Researcher: The target is a type II toxin-antitoxin system RelE/ParE family toxin from Methanosarcinales.

Target sequence: MDIDNILECLTKITIDDLHSTSHFDIRVTQRKNNLIQDANSIKLIILKDKPLGILKQDDKKFKLLYKLNDDYDLVVIISSSSNNPNLNSFNLVTYFIETSNKRKREE

Starting minibinder: MSKKEYEAFFEKLPLDTPEGDVAFFDFAEAAKSRGDTETLRILLSAMREYYKKRGDPQGLMEAAMMKEHLLSN

Folding the sequences together gives this model.
Amino acid sequence: MDIDNILECLTKITIDDLHSTSHFDIRVTQRKNNLIQDANSIKLIILKDKPLGILKQDDKKFKLLYKLNDDYDLVVIISSSSNNPNLNSFNLVTYFIETSNKRKREE
Amino acid sequence: MSKKEYEAFFEKLPLDTPEGDVAFFDFAEAAKSRGDTETLRILLSAMREYYKKRGDPQGLMEAAMMKEHLLSN
Repeated sequence: MDIDNILECLTKITIDDLHSTSHFDIRVTQRKNNLIQDANSIKLIILKDKPLGILKQDDKKFKLLYKLNDDYDLVVIISSSSNNPNLNSFNLVTYFIETSNKRKREE
Repeated sequence: MSKKEYEAFFEKLPLDTPEGDVAFFDFAEAAKSRGDTETLRILLSAMREYYKKRGDPQGLMEAAMMKEHLLSN
């Protein structure tokens, strides 16, 4: 599955197609703050926002980058549940909040 | 893998990055699928050592919560 296919899938899925792993749920509990308060906040960003970037990590894992505000970005790692492109379902593996100065500073 | 081998791995792929956290997830899931609680304990010990070495109290709290999660089954 390539990056263009992931973008298309993300526009077509519903919240029920984004499954939290127990690892993701623990990270949400450990790292909740005023920007990200629960797992649904992250799921809604994925469904509603265009990512600033997508990087393929391996055959099944993708790193998604979203703008949260002028100072911070959201990084989410998702994995596909299947190699079958007709199964539009993703697991949320982990997330991080990063300062946006890394992507603004360098080319 | 031994504790020292996990420690060396996470020196090269830091646990406090997305890539390192995904590698930890993969190691933990593989150990869980085998029923290998010993490997889970070794992996968790390496995670604790990673944050202890760096003097990171938030990371140590995260490691303790992850240990409870992975071993409380």

Modeller: Nothing here is measured, so every structure and every effect on binding is a model's prediction.

Researcher: What does F25->L/K32->N, in the binder's second helix, do?

Modeller: The modelled interaction gets much weaker. F25 lies against target T21, H23 and V93, whereas leucine reaches only H23, and N32 loses lysine's faint contact with target S22. Binder E62 also loses its backbone hydrogen bond to target Q30, and binder M66 moves from target I26 to H23. The substitutions come together, so neither can be singled out.

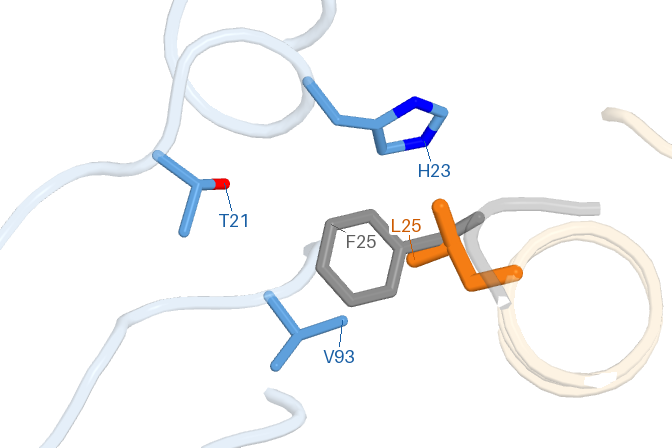
F25->L beside target T21, H23 and V93, with the old side chain gray, the new one orange and target residues blue. Each close-up shows one of several predicted models, with close polar atoms joined by dashes; the description keeps to bonds found in a majority of the models.

Researcher: And H69->Y, in the fourth helix?

Modeller: It is predicted to be deleterious. Tyrosine, like histidine, hydrogen-bonds to target S22 and rests against S22 and I26, so the contacts don't explain the loss.

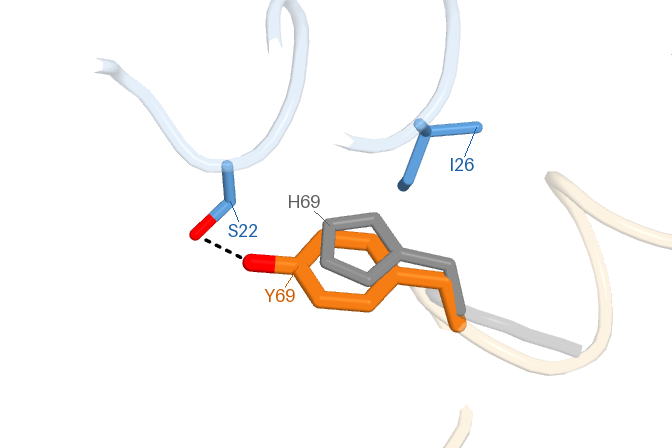
H69->Y with target S22 and I26.

Researcher: What about V22->A, in the second helix?

Modeller: The modelled interaction gets stronger, and this becomes the working design. Valine touches target K61 and I77, while alanine keeps only I77, but binder F24 now settles against target H23. A smaller side chain may let the helix sit more comfortably on the target.

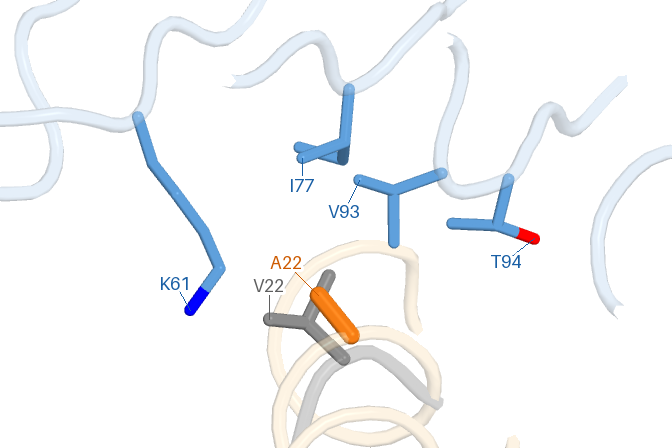
V22->A with target K61, I77, V93 and T94.

Researcher: With A22 in place, how does the neighbouring D21->Q fare?

Modeller: It is predicted to be strongly deleterious, and the binder can no longer be placed reliably. D21 hydrogen-bonds to target H23 and T94, nestles against both and F96, and forms a salt bridge with R27. Glutamine can make hydrogen bonds, but it is longer and uncharged, which probably spoils that arrangement.

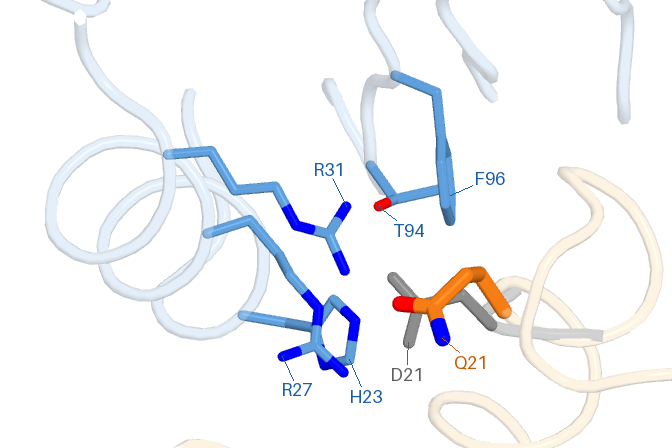
D21->Q laid onto the earlier design's pose, with target H23, R27, R31, T94 and F96.

Researcher: What happens with E19->H, in the same helix?

Modeller: The modelled interaction weakens. Glutamate lies against target K63 and forms a salt bridge with it, while histidine turns to target Q57 for a hydrogen bond and packing. A neutral polar contact seems a poor exchange for the charge pair.

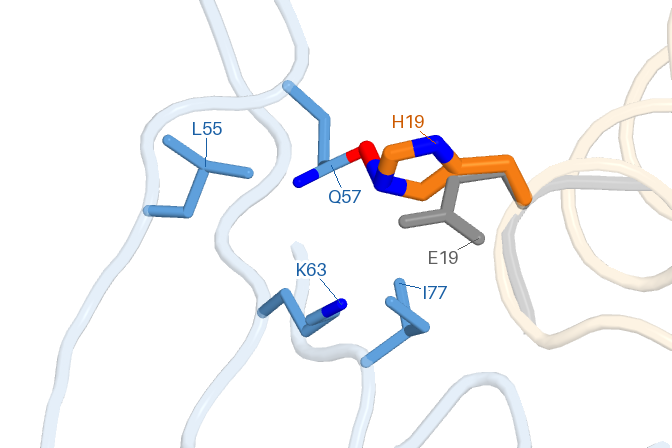
E19->H with target L55, Q57, K63 and I77.

Researcher: And P18->Y, one position earlier?

Modeller: That round is predicted to be highly deleterious, with no dependable binding pose. Proline sits on a hydrophobic patch formed by V75, I77 and F96 of the target's strands. Its compact, rigid ring probably fits there in a way the long tyrosine side chain cannot.

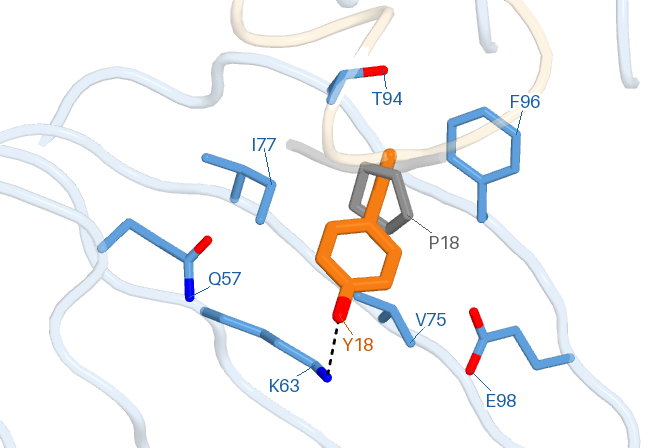
P18->Y with target Q57, K63, V75, I77, T94, F96 and E98.

Researcher: What does D21->L give?

Modeller: A far weaker modelled interaction, again without a trustworthy pose. Leucine is close to aspartate in shape, but its side chain can neither hydrogen-bond to target H23 and T94 nor pair with R27. Together with glutamine, this suggests the site needs the negative charge.

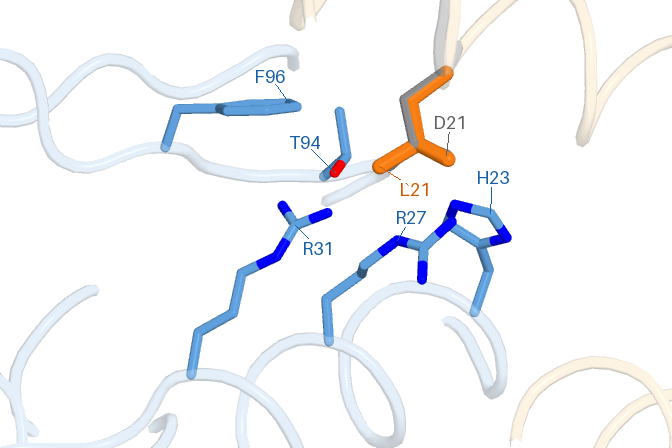
D21->L laid onto the earlier design's pose, with target H23, R27, R31, T94 and F96.

Researcher: How about F24->I/K32->R, both in the second helix?

Modeller: The pair is predicted to be very deleterious. F24 rests on target H23, which isoleucine only grazes, and R32 loses lysine's slight touch on target S22. Binder D21 gains a backbone hydrogen bond to H23 and packing against target R27, but binder M66 leaves target I26. Losing the aromatic ring may matter, though its effect isn't isolated.

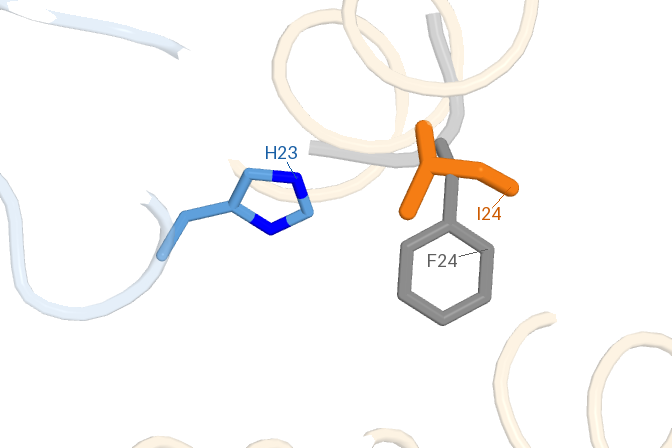
F24->I with target H23.

Researcher: What comes of L15->V/A22->K, one in a loop and one in the second helix?

Modeller: The modelled interaction gets much weaker, and the binder's placement becomes uncertain. L15 only brushes target F96, while A22 sits on target I77. Lysine would bring length and positive charge next to that hydrophobic residue and target K61. That is a plausible cause, but V15 may contribute.

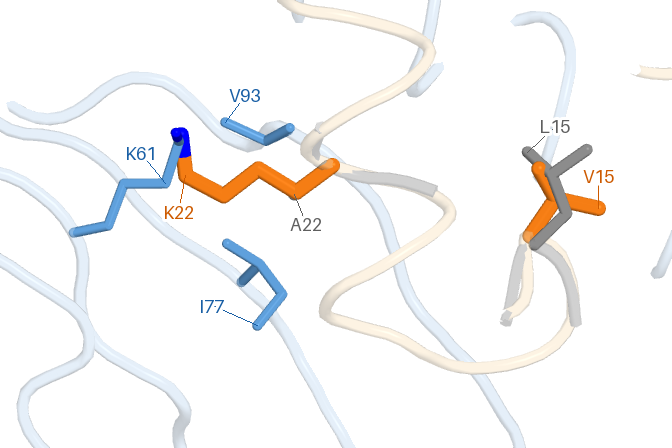
L15->V/A22->K laid onto the earlier design's pose, with target K61, I77 and V93.

Researcher: And A22->F on its own?

Modeller: Strongly deleterious, by the prediction. Phenylalanine reaches target K61 and V93 as well as I77, but the pose shifts. Binder F24 comes off target H23 and binder D26 loses its salt bridge with K61, although binder E62 gains one with target R27. The ring appears to make room for itself at its neighbours' expense.

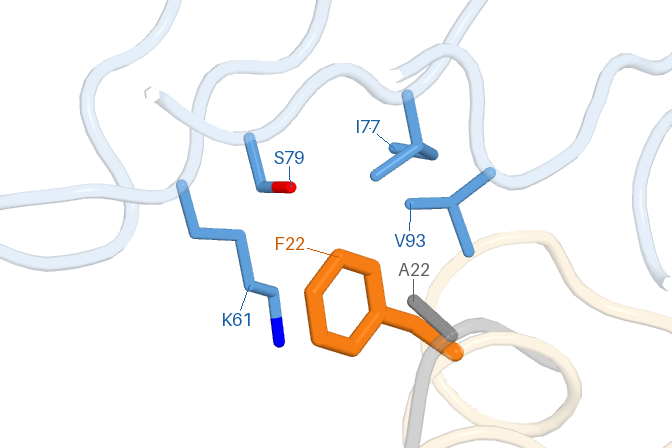
A22->F with target K61, I77, S79 and V93.

Researcher: What does P18->M/E19->Y do?

Modeller: It greatly weakens the modelled interaction and leaves no convincing pose. It removes both the proline on target V75, I77 and F96 and the glutamate paired with target K63. Methionine is hydrophobic but flexible, and tyrosine is uncharged, so either could be responsible.

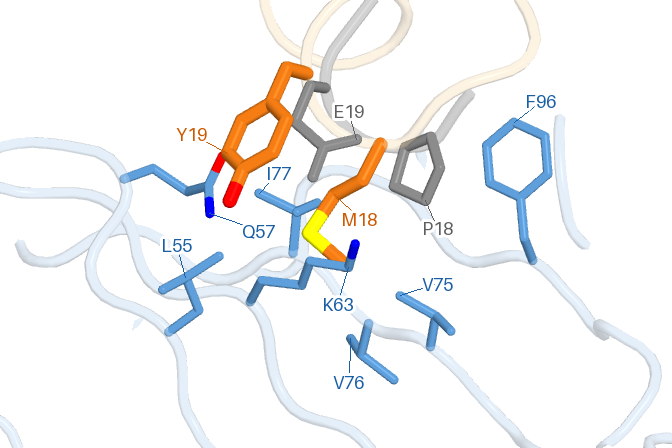
P18->M/E19->Y laid onto the earlier design's pose, with target L55, Q57, K63, V75, V76, I77 and F96.

Researcher: How does F24->W/F25->G, in the second helix, turn out?

Modeller: It is predicted to be beneficial, so W24 and G25 join A22 in the working design. Tryptophan keeps the packing on target H23, while glycine gives up phenylalanine's hold on T21 and V93 and only skims H23. Binder E29 now lies against target S22 and hydrogen-bonds to the backbone of S22 and H23, though binder H69 loses its hydrogen bond to S22. Removing the ring at 25 may give E29 access, but neither substitution is tested alone. It also shows that the contacts of F25 are dispensable in this setting.

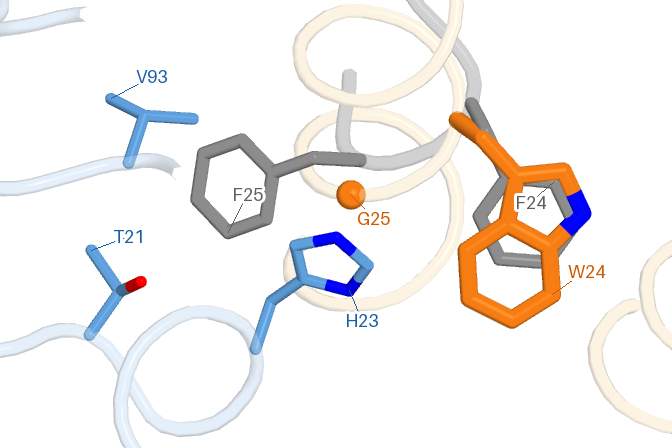
F24->W/F25->G with target T21, H23 and V93.

Researcher: Starting from that design, what about A22->V/H69->N?

Modeller: The modelled interaction gets far weaker, with no reliable docking. A22 now rests on target I77 and V93, and H69 on target I26. Valine restores bulk that was already less favorable, and asparagine offers less surface for I26. The starting design does dock with valine, so V22 alone may not explain so large a loss.

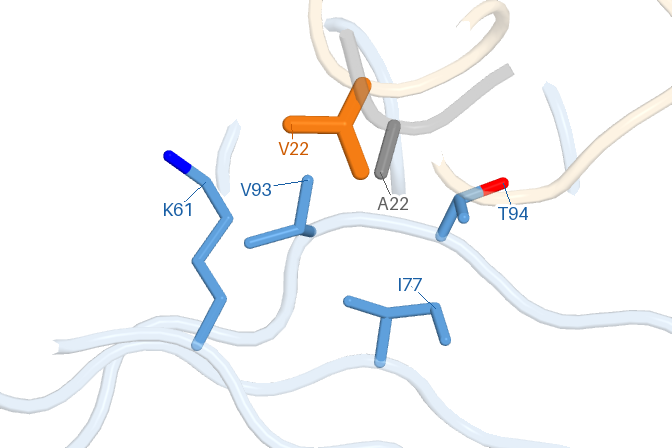
A22->V with target K61, I77, V93 and T94.

Researcher: And D26->S/E29->Y, both in the second helix?

Modeller: That is predicted to be severely deleterious, and no pose stands out. D26 forms the salt bridge with target K61, and E29 accepts hydrogen bonds from the backbone of target S22 and H23. Serine is short and neutral, and tyrosine is bulky, so both interactions are probably compromised, in unknown shares.

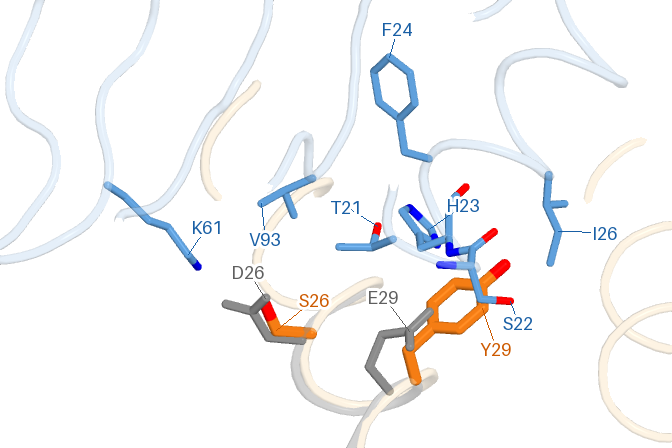
D26->S/E29->Y laid onto the earlier design's pose, with target T21, S22, H23, F24, I26, K61 and V93.

Researcher: What is the result of E19->D/H69->W?

Modeller: A much weaker modelled interaction. Aspartate keeps the salt bridge with target K63 but loses glutamate's packing on Q57 and K63, while tryptophan touches target I26 as histidine does. Binder P18 slips off target I77 and binder D21 stops packing on target H23, while binder E29 and M66 pick up target T21 and H23, respectively. The shorter acid or the larger ring may be disturbing the fit.

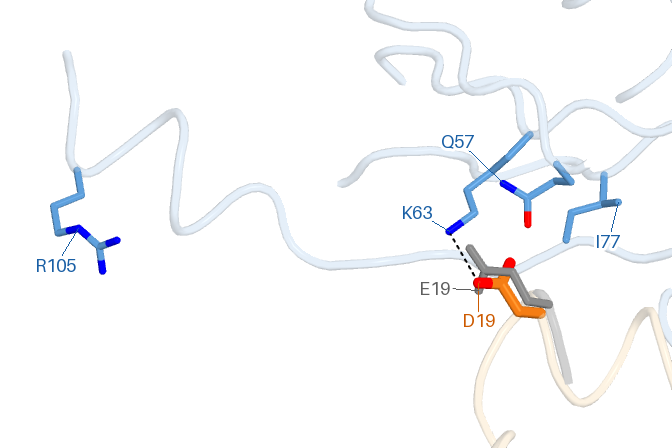
E19->D with target Q57, K63, I77 and R105.

Researcher: How does P18->N fare?

Modeller: It is predicted to be strongly deleterious. Asparagine keeps target F96 and adds a hydrogen bond to E98, but abandons V75 and I77. Binder E19, D21 and E29 lose packing on target K63, H23 and S22, respectively, despite the same gains at E29 and M66 as in the previous round. With the tyrosine and methionine variants, this suggests the patch wants proline's combination of compactness, rigidity and nonpolar surface.

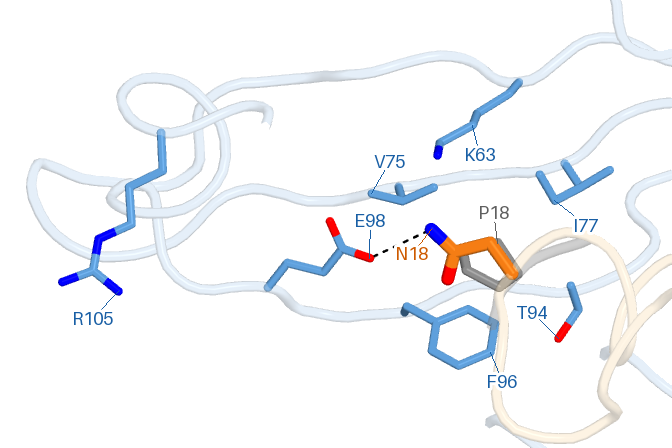
P18->N with target K63, V75, I77, T94, F96, E98 and R105.

Researcher: And T17->P, in the loop just before the second helix?

Modeller: The modelled interaction weakens sharply. Both residues make only glancing contact with target F96, so direct contacts don't account for it. Binder E19 stops packing on target K63, and binder E29 loses its hydrogen bond to the backbone of target H23, while binder D21 gains a backbone hydrogen bond with H23. A second proline beside P18 may distort the entry into the helix.

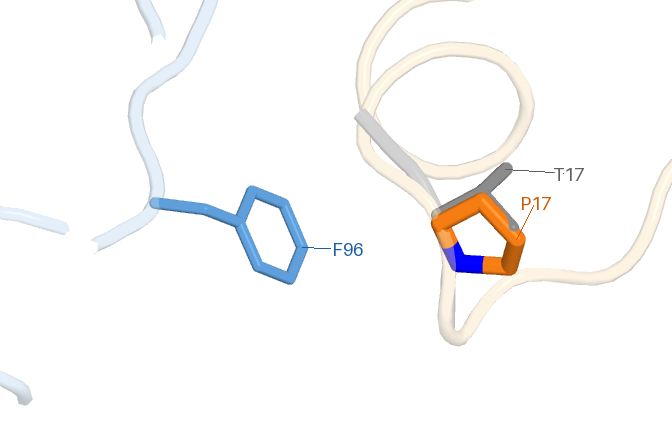
T17->P with target F96.

Researcher: Which design is best overall?

Modeller: The one carrying V22->A/F24->W/F25->G. Its modelled interaction is far stronger than the starting design's, and its interface is predicted with confidence.

Final sequence: MSKKEYEAFFEKLPLDTPEGDAAWGDFAEAAKSRGDTETLRILLSAMREYYKKRGDPQGLMEAAMMKEHLLSN

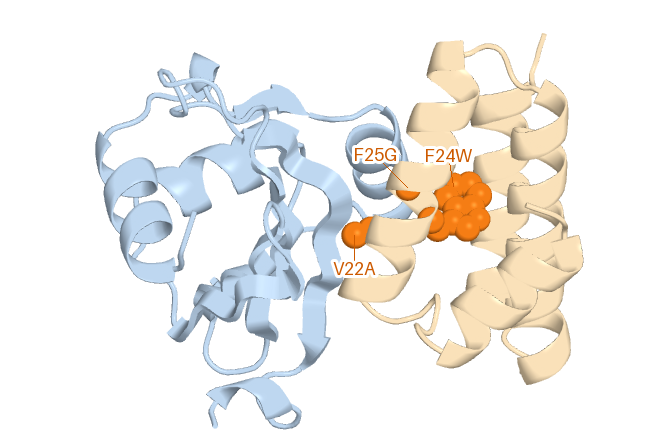
The final complex, with the target pale blue, the binder pale orange and the side chains that differ from the start as orange spheres.

Researcher: So what does this target want from a binder?

Modeller: The predictions favor compact nonpolar residues against the target's strands: binder P18 on V75, I77 and F96, and A22 on I77 and V93. Around them they favor acids facing the target's basic residues. Binder D21 pairs with R27 while hydrogen-bonding to H23 and T94, and E19 pairs with K63. The best design also has D26 paired with K61 and E62 with R27 and R31, though neither is tested alone.

Along the target's helix, they favor W24 on H23 together with G25, with binder E29 bonding to the backbone of S22 and H23, and binder K32 to S22. From the fourth helix, binder M66, H69 and L70 cover target I26, and no variant replacing H69 does better.

The predictions argue against replacing P18, removing the charge at binder positions 19 or 21, adding bulk at 22 or placing proline at 17. Extra contacts at one residue are a poor guide, and what seems to count is whether its neighbours stay seated.